Client: Which surface of the target does this minibinder cover?

Consultant: It lays a sheet and an adjoining loop across a patch of bacterial cytidine deaminase made largely of loops, with some helix and strand. Every structure and binding verdict here is predicted rather than measured.

Client: The target sequence is: MAGIDRLNDDELIKEALRVLGNAYAPYSRFPVGAVVETEVGVFEGVNVENASYGLTICAERIAIGAAVTAGAREVRTVAVASTSSPPASPCGACRQVIAEFGGGARVLLVNQRGERVETSIEALLPDSFSFDPPPAREGGRS

The starting binder is: GEYTIYEILVFFRLRDFEKVDRLLLRIMEEEEIPRHSRYPGAEPVSKNKAMFIMAVDSEEKAERVKRRIREVLEEHGIEDVEVEIVPQVYKTNN

Here is the predicted structure of the unmutated complex.
């Protein structure tokens, strides 16, 4: 589509709130919608729960999976919508997945009451936690 | 308006997963911190590390709980633990 398909923060939030209604969350009754903005476009996800604990997939990971399937490598903004007050933060696993693709990503947390947090993946995974950086694959200059 | 929620992030060794999970859930119960489906307890976050997140609504309680976490984990011989308090400022439209 002609370059007007980019969404600003309010539009990302609106879309995350919209897709929330499609969540499959019968076990927790806690639906979550997510929208990610990347260098190749905007992608959506909702949580898809399963009776087996380990098979539940978070909304953020579904949205990032869709983005990467479309060729994205840089997640710029993640909007996460929930029904809770305060709006729910990503779980720890989702924070790590967001950081893998967007170390500078902005994170918007919202609910249906209009409560909103603007934060970042850097704030959600503080530098004081020591993670070894990935080995450099480039370089042969040694 | 505005209000602040204080997340308490605990990073620890994956080898201690079950023990730390149990101890932190006990602390949540003692401190009357409700469980939430978005924070299901301990979660692996890398090959060697796990994370546990809980949240409280005052800085004073966050600091008290942080001290309790360190005390309990040290008492049980858990090494290489990082505990951080991350404030989250919420803005409302109304």
């Amino acid at each position: 589509m002609a370059g007007i398909d980019r969404l600003n923060d309010d539009e990302l939030i609106k879309e995350a709130l919209r897709v929330l209604g499609n969540a499959y969350a019968p076990y927790s009754r806690f639906p979550v919608g997510a929208v990610v903005e990347t260098e190749v476009g905007v992608f959506e996800g909702v949580n898809v729960e399963n009776a087996s604990y380990g098979l539940t997939i978070c909304a953020e990971r579904i949205a990032i999976g869709a983005a990467v399937t479309a060729g994205a490598r840089e997640v710029r903004t993640v909007a996460v919508a929930s029904t809770s007050s305060p709006p729910a933060s990503p779980c720890g696993a989702c924070r790590q997945v967001i950081a893998e693709f967007g170390g500078g990503a902005r994170v918007l947390l919202v609910n249906q009451r209009g409560e909103r947090v603007e934060t970042s993946i850097e704030a959600l995974l503080p530098d004081s936690f020591s993670f070894d950086p990935p080995p450099a694959r480039e370089g042969g200059r040694s | 308006g505005e209000y602040t929620i204080y997340e308490i992030l605990v990073f620890f060794r994956l080898r201690d997963f079950e023990k730390v999970d149990r101890l932190l859930l006990r602390i949540m119960e003692e401190e009357e911190i409700p469980r939430h489906s978005r924070y299901p307890g301990a979660e692996p976050v890398s090959k060697n590390k796990a994370m546990f997140i809980m949240a409280v609504d005052s800085e004073e309680k966050a600091e008290r709980v942080k001290r309790r976490i360190r005390e309990v984990l040290e008492e049980h011989g858990i090494e290489d633990v990082e505990v951080e308090i991350v404030p989250q400022v919420y803005k409302t439209n109304n």

That is our baseline. In the first round, is V45I+E84H expected to increase affinity?

Consultant: Yes, an increase is expected, and this becomes the baseline. In the binder's second strand, Val45 rests on target Gly92 and Phe131, whereas Ile45 only grazes Gly92, Gln96 and Phe129. In the fourth strand, Glu84 hydrogen-bonds to target Ser128 and touches Phe129; His84 instead lies against target Pro126, which binder Phe11 now also reaches. Covering that proline may help, but neither mutation can be credited alone.

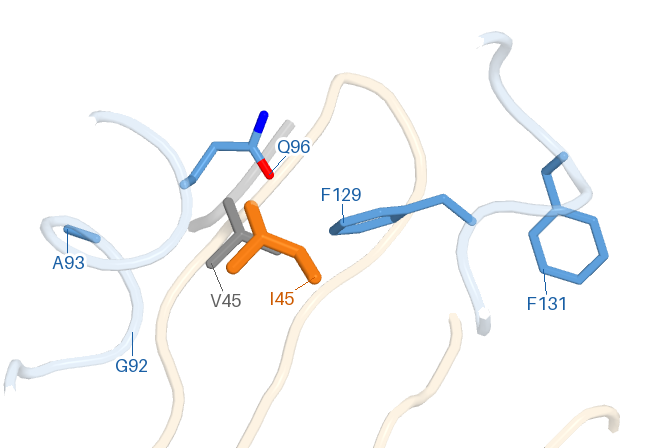
V45I near target Gly92, Gln96, Phe129 and Phe131, with the old side chain gray, the new one orange and target residues blue. Only one of the repeated predictions is pictured each time, with dashes for its possible hydrogen bonds; the text counts only contacts that most of the models share.

Client: Which way does P40E+N48K shift affinity?

Consultant: Sharply downward, by prediction. Both are binder loop positions with marginal contacts, Pro40 near target Tyr53 and Cys91, and Asn48 near Phe131 and Asp132. The variant cannot be placed reliably, so contacts don't explain the drop. Losing proline's rigidity is one possibility.

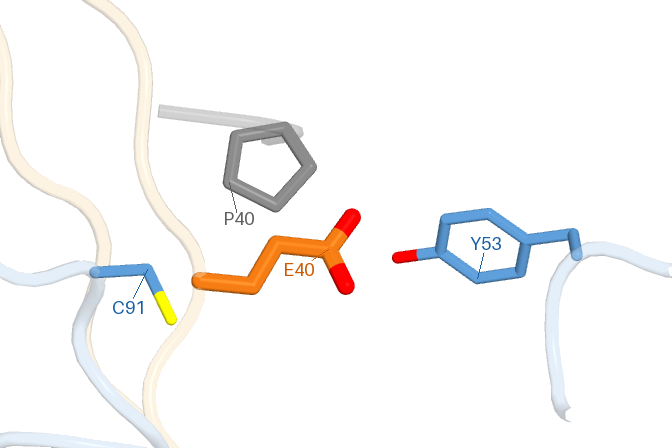
P40E, overlaid on the baseline pose, beside target Tyr53 and Cys91.

Client: Is L9E an upgrade or a downgrade for binding?

Consultant: A large predicted downgrade. Leu9, in the binder's first strand, sits against target Pro126, and with glutamate no dependable binding arrangement emerges. A charge probably pays heavily for shedding water beside that nonpolar ring.

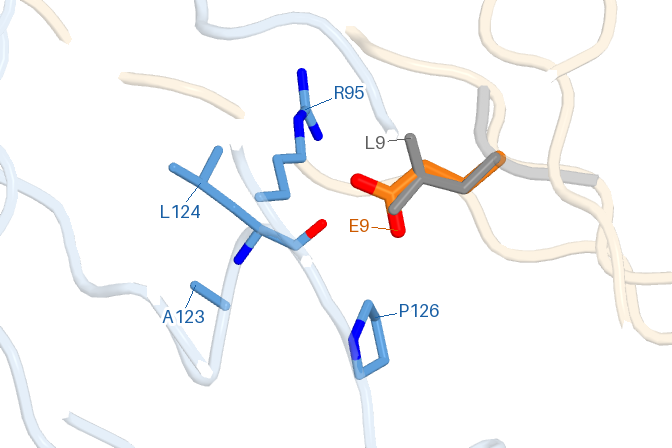
L9E, overlaid on the baseline pose, with target Arg95, Ala123, Leu124 and Pro126.

Client: Should F11V+S46Y raise affinity?

Consultant: No, a decrease is expected. Binder Phe11 covers target Leu125 and Pro126, while the smaller valine meets Phe129 instead. Binder Ser46 hardly reaches target Asp132, and its tyrosine replacement leans on Gln96. The lost hydrophobic cover may outweigh that addition, though the two effects aren't separated.

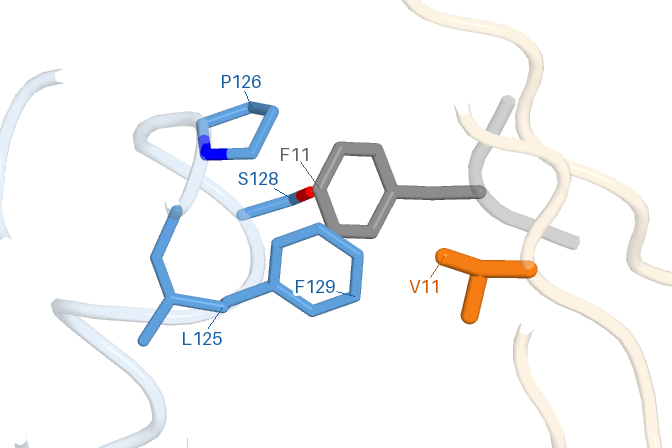
F11V with target Leu125, Pro126, Ser128 and Phe129.

Client: In which direction does E43Y move affinity?

Consultant: Downward; it likely drops a long way. Glu43, in the binder's second strand, fits against target Cys91 and Gly92 and hydrogen-bonds to the backbone of Gly92 and Ala93. A carboxylate suits the exposed backbone amides at a helix start. Tyrosine presumably cannot reproduce that fit, and the variant's placement is uncertain.

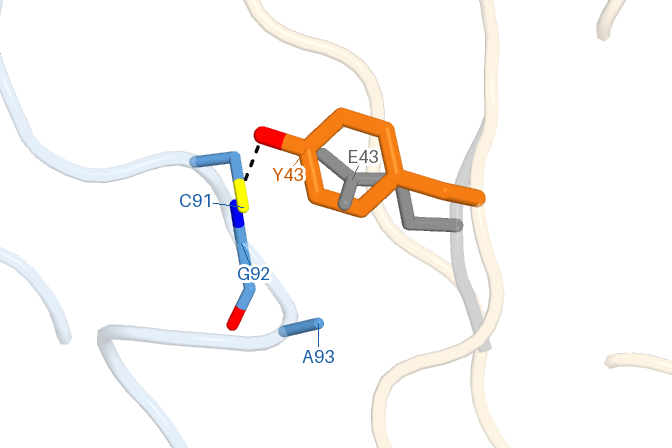
E43Y with target Cys91, Gly92 and Ala93.

Client: How does E82R rate, upgrade or downgrade?

Consultant: A predicted upgrade, and it joins the baseline. Glu82, on the binder's fourth strand, touches target Ser128, while arginine reaches Asp127 and forms a salt bridge. Replacing a negative charge with a positive one near that aspartate plausibly explains the gain.

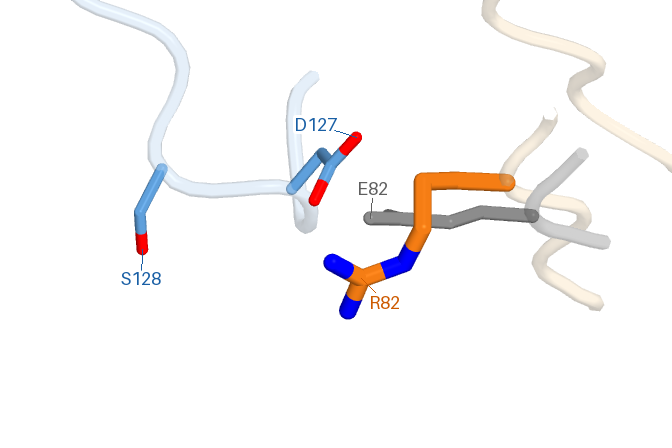
E82R with target Asp127 and Ser128.

Client: Is H84K expected to strengthen binding?

Consultant: No, weaker binding is expected, so His84 stays. This binder histidine lies against target Pro126 and Asp127. Lysine keeps the proline contact and makes a salt bridge to Asp127, so the contacts don't readily explain the loss. Perhaps the ring fits better, and binder Arg82 already supplies the useful charge.

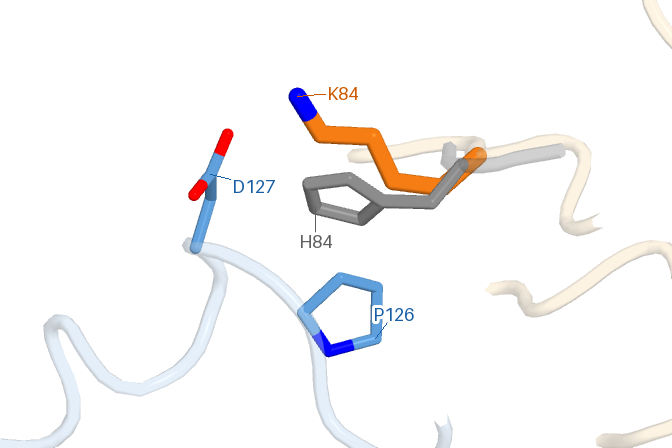
H84K with target Pro126 and Asp127.

Client: Where does Y39W send affinity?

Consultant: In neither direction; it is likely about unchanged, and the baseline keeps Tyr39. That binder loop residue rests along target Ser89, Pro90 and Cys91. Tryptophan retains the Cys91 contact and hydrogen-bonds to the backbone of Ser89 and Pro90, apparently an even trade.

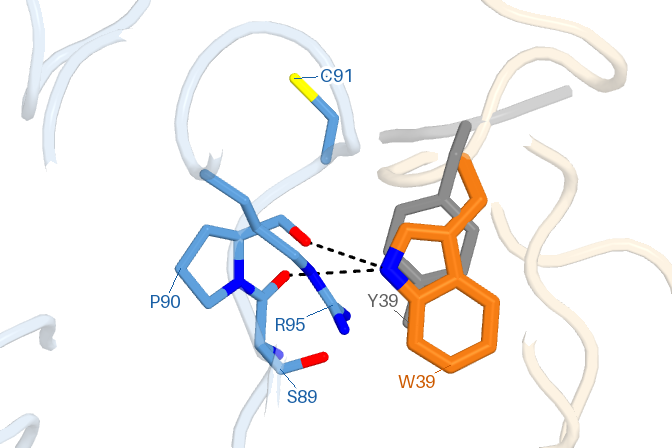
Y39W with target Ser89, Pro90, Cys91 and Arg95.

Client: Is S37P a step up or down?

Consultant: A step up in predicted binding, and it is carried forward. Binder Ser37 only brushes target Phe30, whereas proline settles against it. Proline offers the aromatic ring a nonpolar face and may also steady the binder loop.

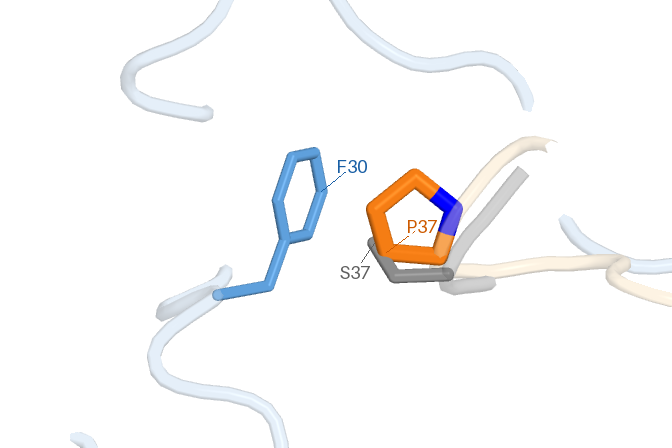
S37P with target Phe30.

Client: Would E7T+R82Q increase affinity?

Consultant: No, a large decrease is expected. Glu7, in the binder's first strand, hydrogen-bonds to target Ser89 and pairs with Arg95; the short threonine holds no consistent contact. At binder position 82, glutamine touches target Phe129 in place of the bridge to Asp127. Losing both charge pairs is the likely cause, with each one's share unknown.

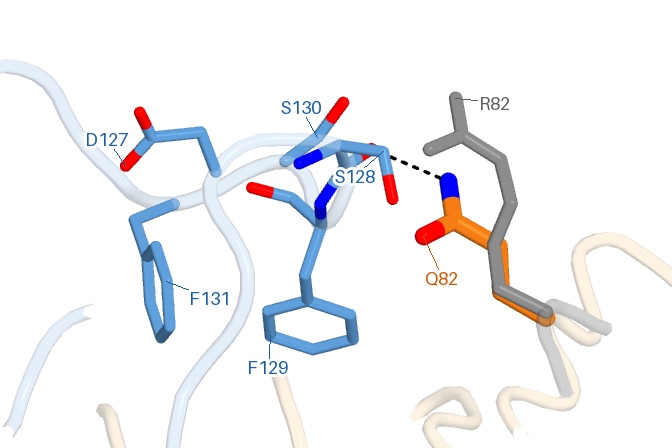
R82Q with target Asp127, Ser128 and Phe129.

Client: What direction do you predict for Y90K?

Consultant: Downward; affinity likely falls steeply. Tyr90, on the binder's fourth strand, nestles against target Pro86, Pro87 and Val117 and hydrogen-bonds to the Pro87 backbone. Lysine contacts only target Glu115, and binder Tyr39 also loses target Cys91. A charged side chain seems poorly suited to this nonpolar patch.

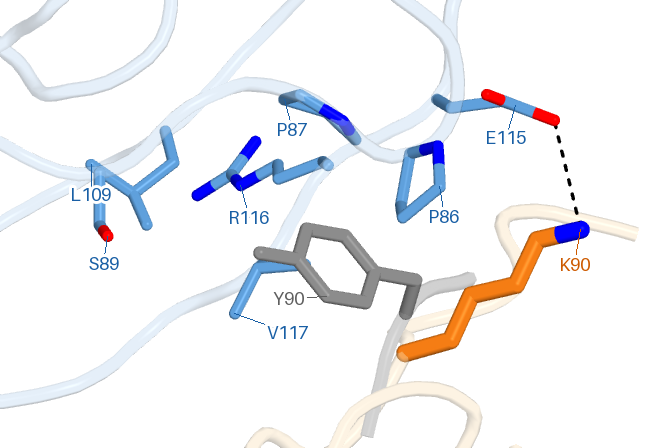
Y90K with target Pro86, Pro87, Glu115 and Val117.

Client: Is R38G an upgrade or a downgrade?

Consultant: A modelled downgrade. Binder Arg38 stretches along target Phe30, Val32 and Ala88, forms a salt bridge with Glu60 and hydrogen-bonds to the Ser89 backbone. Glycine leaves only glancing contacts. Binder Pro40 picks up target Cys91, but binder Tyr39 loses both Pro90 and Cys91, suggesting that the arginine also helps position its loop.

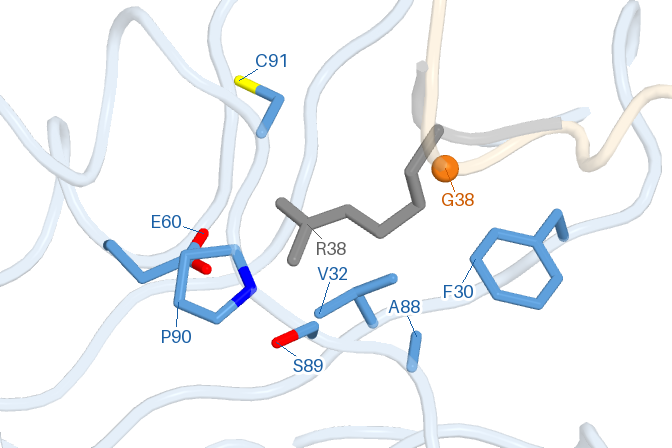
R38G with target Phe30, Val32, Glu60, Ala88 and Ser89.

Client: Is higher affinity expected from F11D+I45N?

Consultant: No, it is expected to be much lower. At binder position 11, aspartate leaves target Leu125 and Pro126 for Phe129. Binder Ile45 sits against target Gly92 and Gln96 in this baseline, while asparagine just skims Gln96. Binder Met51 also loses target Gly92, and binder Arg82 and His84 lose their bonds to Asp127. Making both positions polar appears to loosen the surrounding interface, though either mutation could dominate.

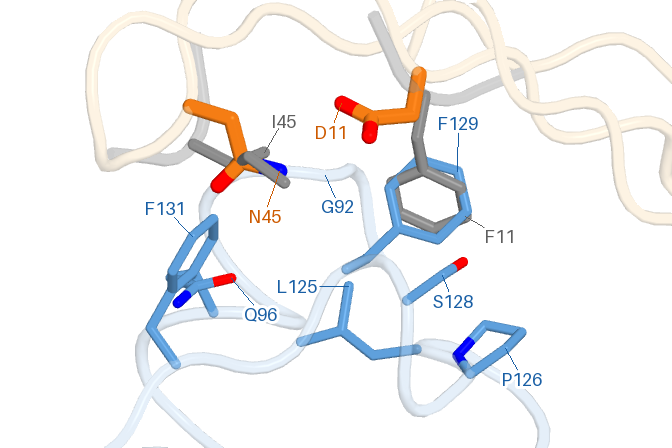
F11D+I45N with target Gly92, Gln96, Leu125, Pro126 and Phe129.

Client: Which way does affinity go with Q88L?

Consultant: Upward; it likely rises, and the baseline takes the mutation. Gln88, in the binder's fourth strand, hydrogen-bonds to target Ser89, whereas leucine tucks against Thr119 and Leu124. Binder His84 loses a hydrogen bond to target Asp127, and binder Asn93 loses touch with target Gly114. Burying nonpolar surface seems to more than repay those losses.

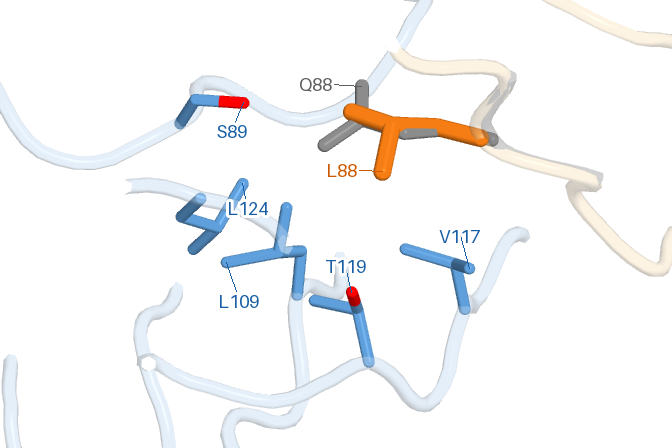
Q88L with target Ser89, Thr119 and Leu124.

Client: Does E43W+K91E count as an upgrade or a downgrade?

Consultant: A large downgrade in computed binding. Binder Trp43 touches target Tyr53 and Ala93 but lacks glutamate's hydrogen bonds to the Gly92 and Ala93 backbone. Binder position 91 keeps its backbone-to-backbone bond with target Arg116. Elsewhere, binder Tyr39 gains a hydrogen bond to the target's Ser89 backbone, and binder Leu88 loses target Leu124. The E43Y round makes position 43 the likelier cause, but the charge reversal may contribute.

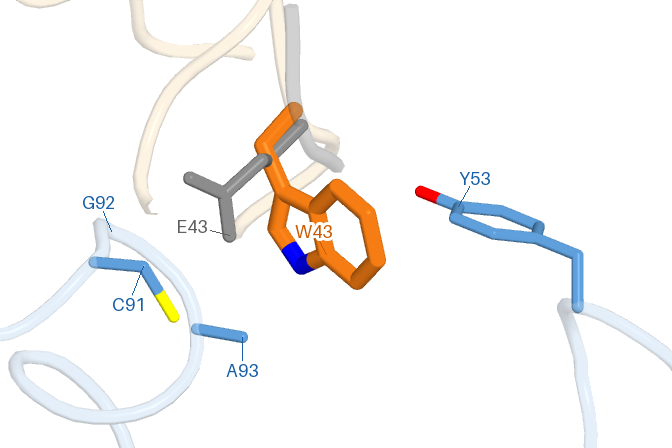
E43W with target Tyr53, Cys91, Gly92 and Ala93.

Client: On the baseline that now carries Leu88, should R38G increase affinity?

Consultant: No, a decrease is again expected. The binder gives up its salt bridge to target Glu60, its hydrogen bond to Ser89 and its close fit along Phe30, Val32 and Ala88. Glycine scarcely reaches Phe30 and Cys91, so arginine's value appears to hold in both backgrounds.

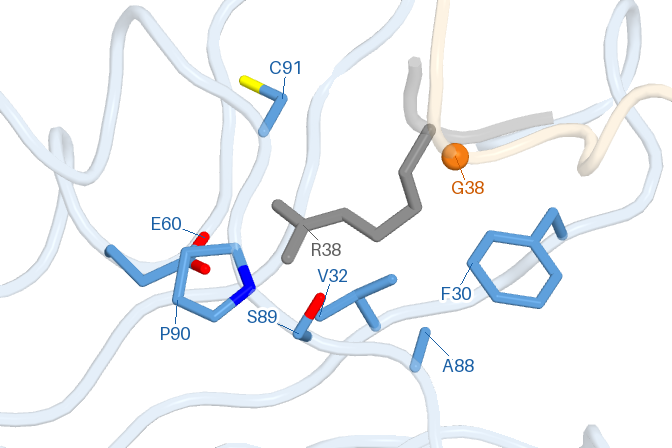
R38G with target Phe30, Val32, Glu60, Ser89 and Cys91.

Client: How does Y90Q shift affinity?

Consultant: Neither way; it likely stays about level, and Tyr90 remains. Binder Gln90 keeps contact with target Pro86, Pro87 and Val117, trades Arg116 for Glu115 and lacks the hydrogen bond to Pro87. Binder Tyr3 loses target Pro86 and Glu115, while binder Val86 and Leu88 gain target Ala123 and Val117, respectively. Compared with lysine, this suggests that covering the patch matters more than having an aromatic ring.

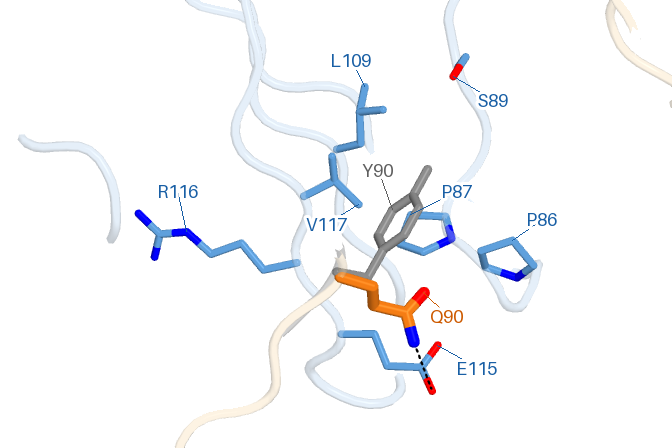
Y90Q with target Pro86, Pro87, Glu115, Arg116 and Val117.

Client: Which design ranks best overall?

Consultant: The one carrying S37P+V45I+E82R+E84H+Q88L. It is predicted to bind far better than the start, with a confidently modelled interface.

Its sequence is: GEYTIYEILVFFRLRDFEKVDRLLLRIMEEEEIPRHPRYPGAEPISKNKAMFIMAVDSEEKAERVKRRIREVLEEHGIEDVRVHIVPLVYKTNN

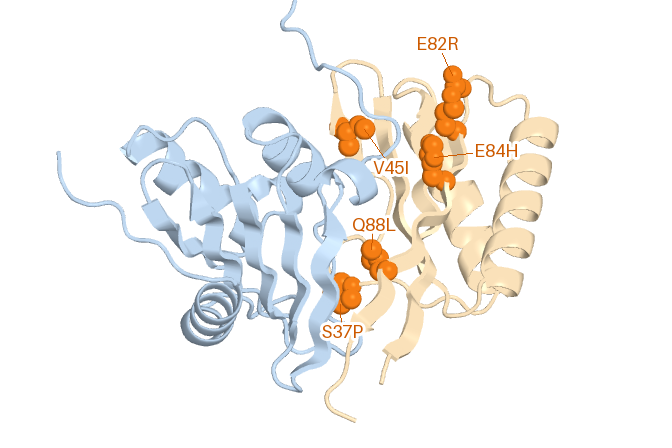
The whole final complex, with the target pale blue, the binder pale orange and side chains that differ from the start as orange spheres.

Client: So what does this target want from a binder?

Consultant: The predictions favor well-placed polar anchors: binder Glu43 against the backbone of target Gly92 and Ala93, binder Arg38 reaching target Glu60, and binder Arg82 paired with target Asp127. Binder Glu7, opposite target Arg95, probably belongs with them, although it is only changed alongside another position.

Around those anchors, they favor nonpolar cover. Binder Leu9 and Phe11 lie over the target's Leu125 and Pro126 stretch, binder Pro37 meets target Phe30, and binder Leu88 meets target Thr119 and Leu124. Binder Ile45 and His84 are favored as a pair. There is some freedom at binder position 39, which takes tyrosine or tryptophan, and at 90, where tyrosine or glutamine covers target Pro86, Pro87 and Val117.

In the binder, the predictions argue against bulky aromatics at 43, glycine at 38, glutamate at 9 and lysine at 84 or 90. They also disfavor P40E+N48K and the paired mutations that remove Phe11. An added salt bridge or hydrogen bond is no guarantee of better predicted binding, so weigh each against the fit it replaces.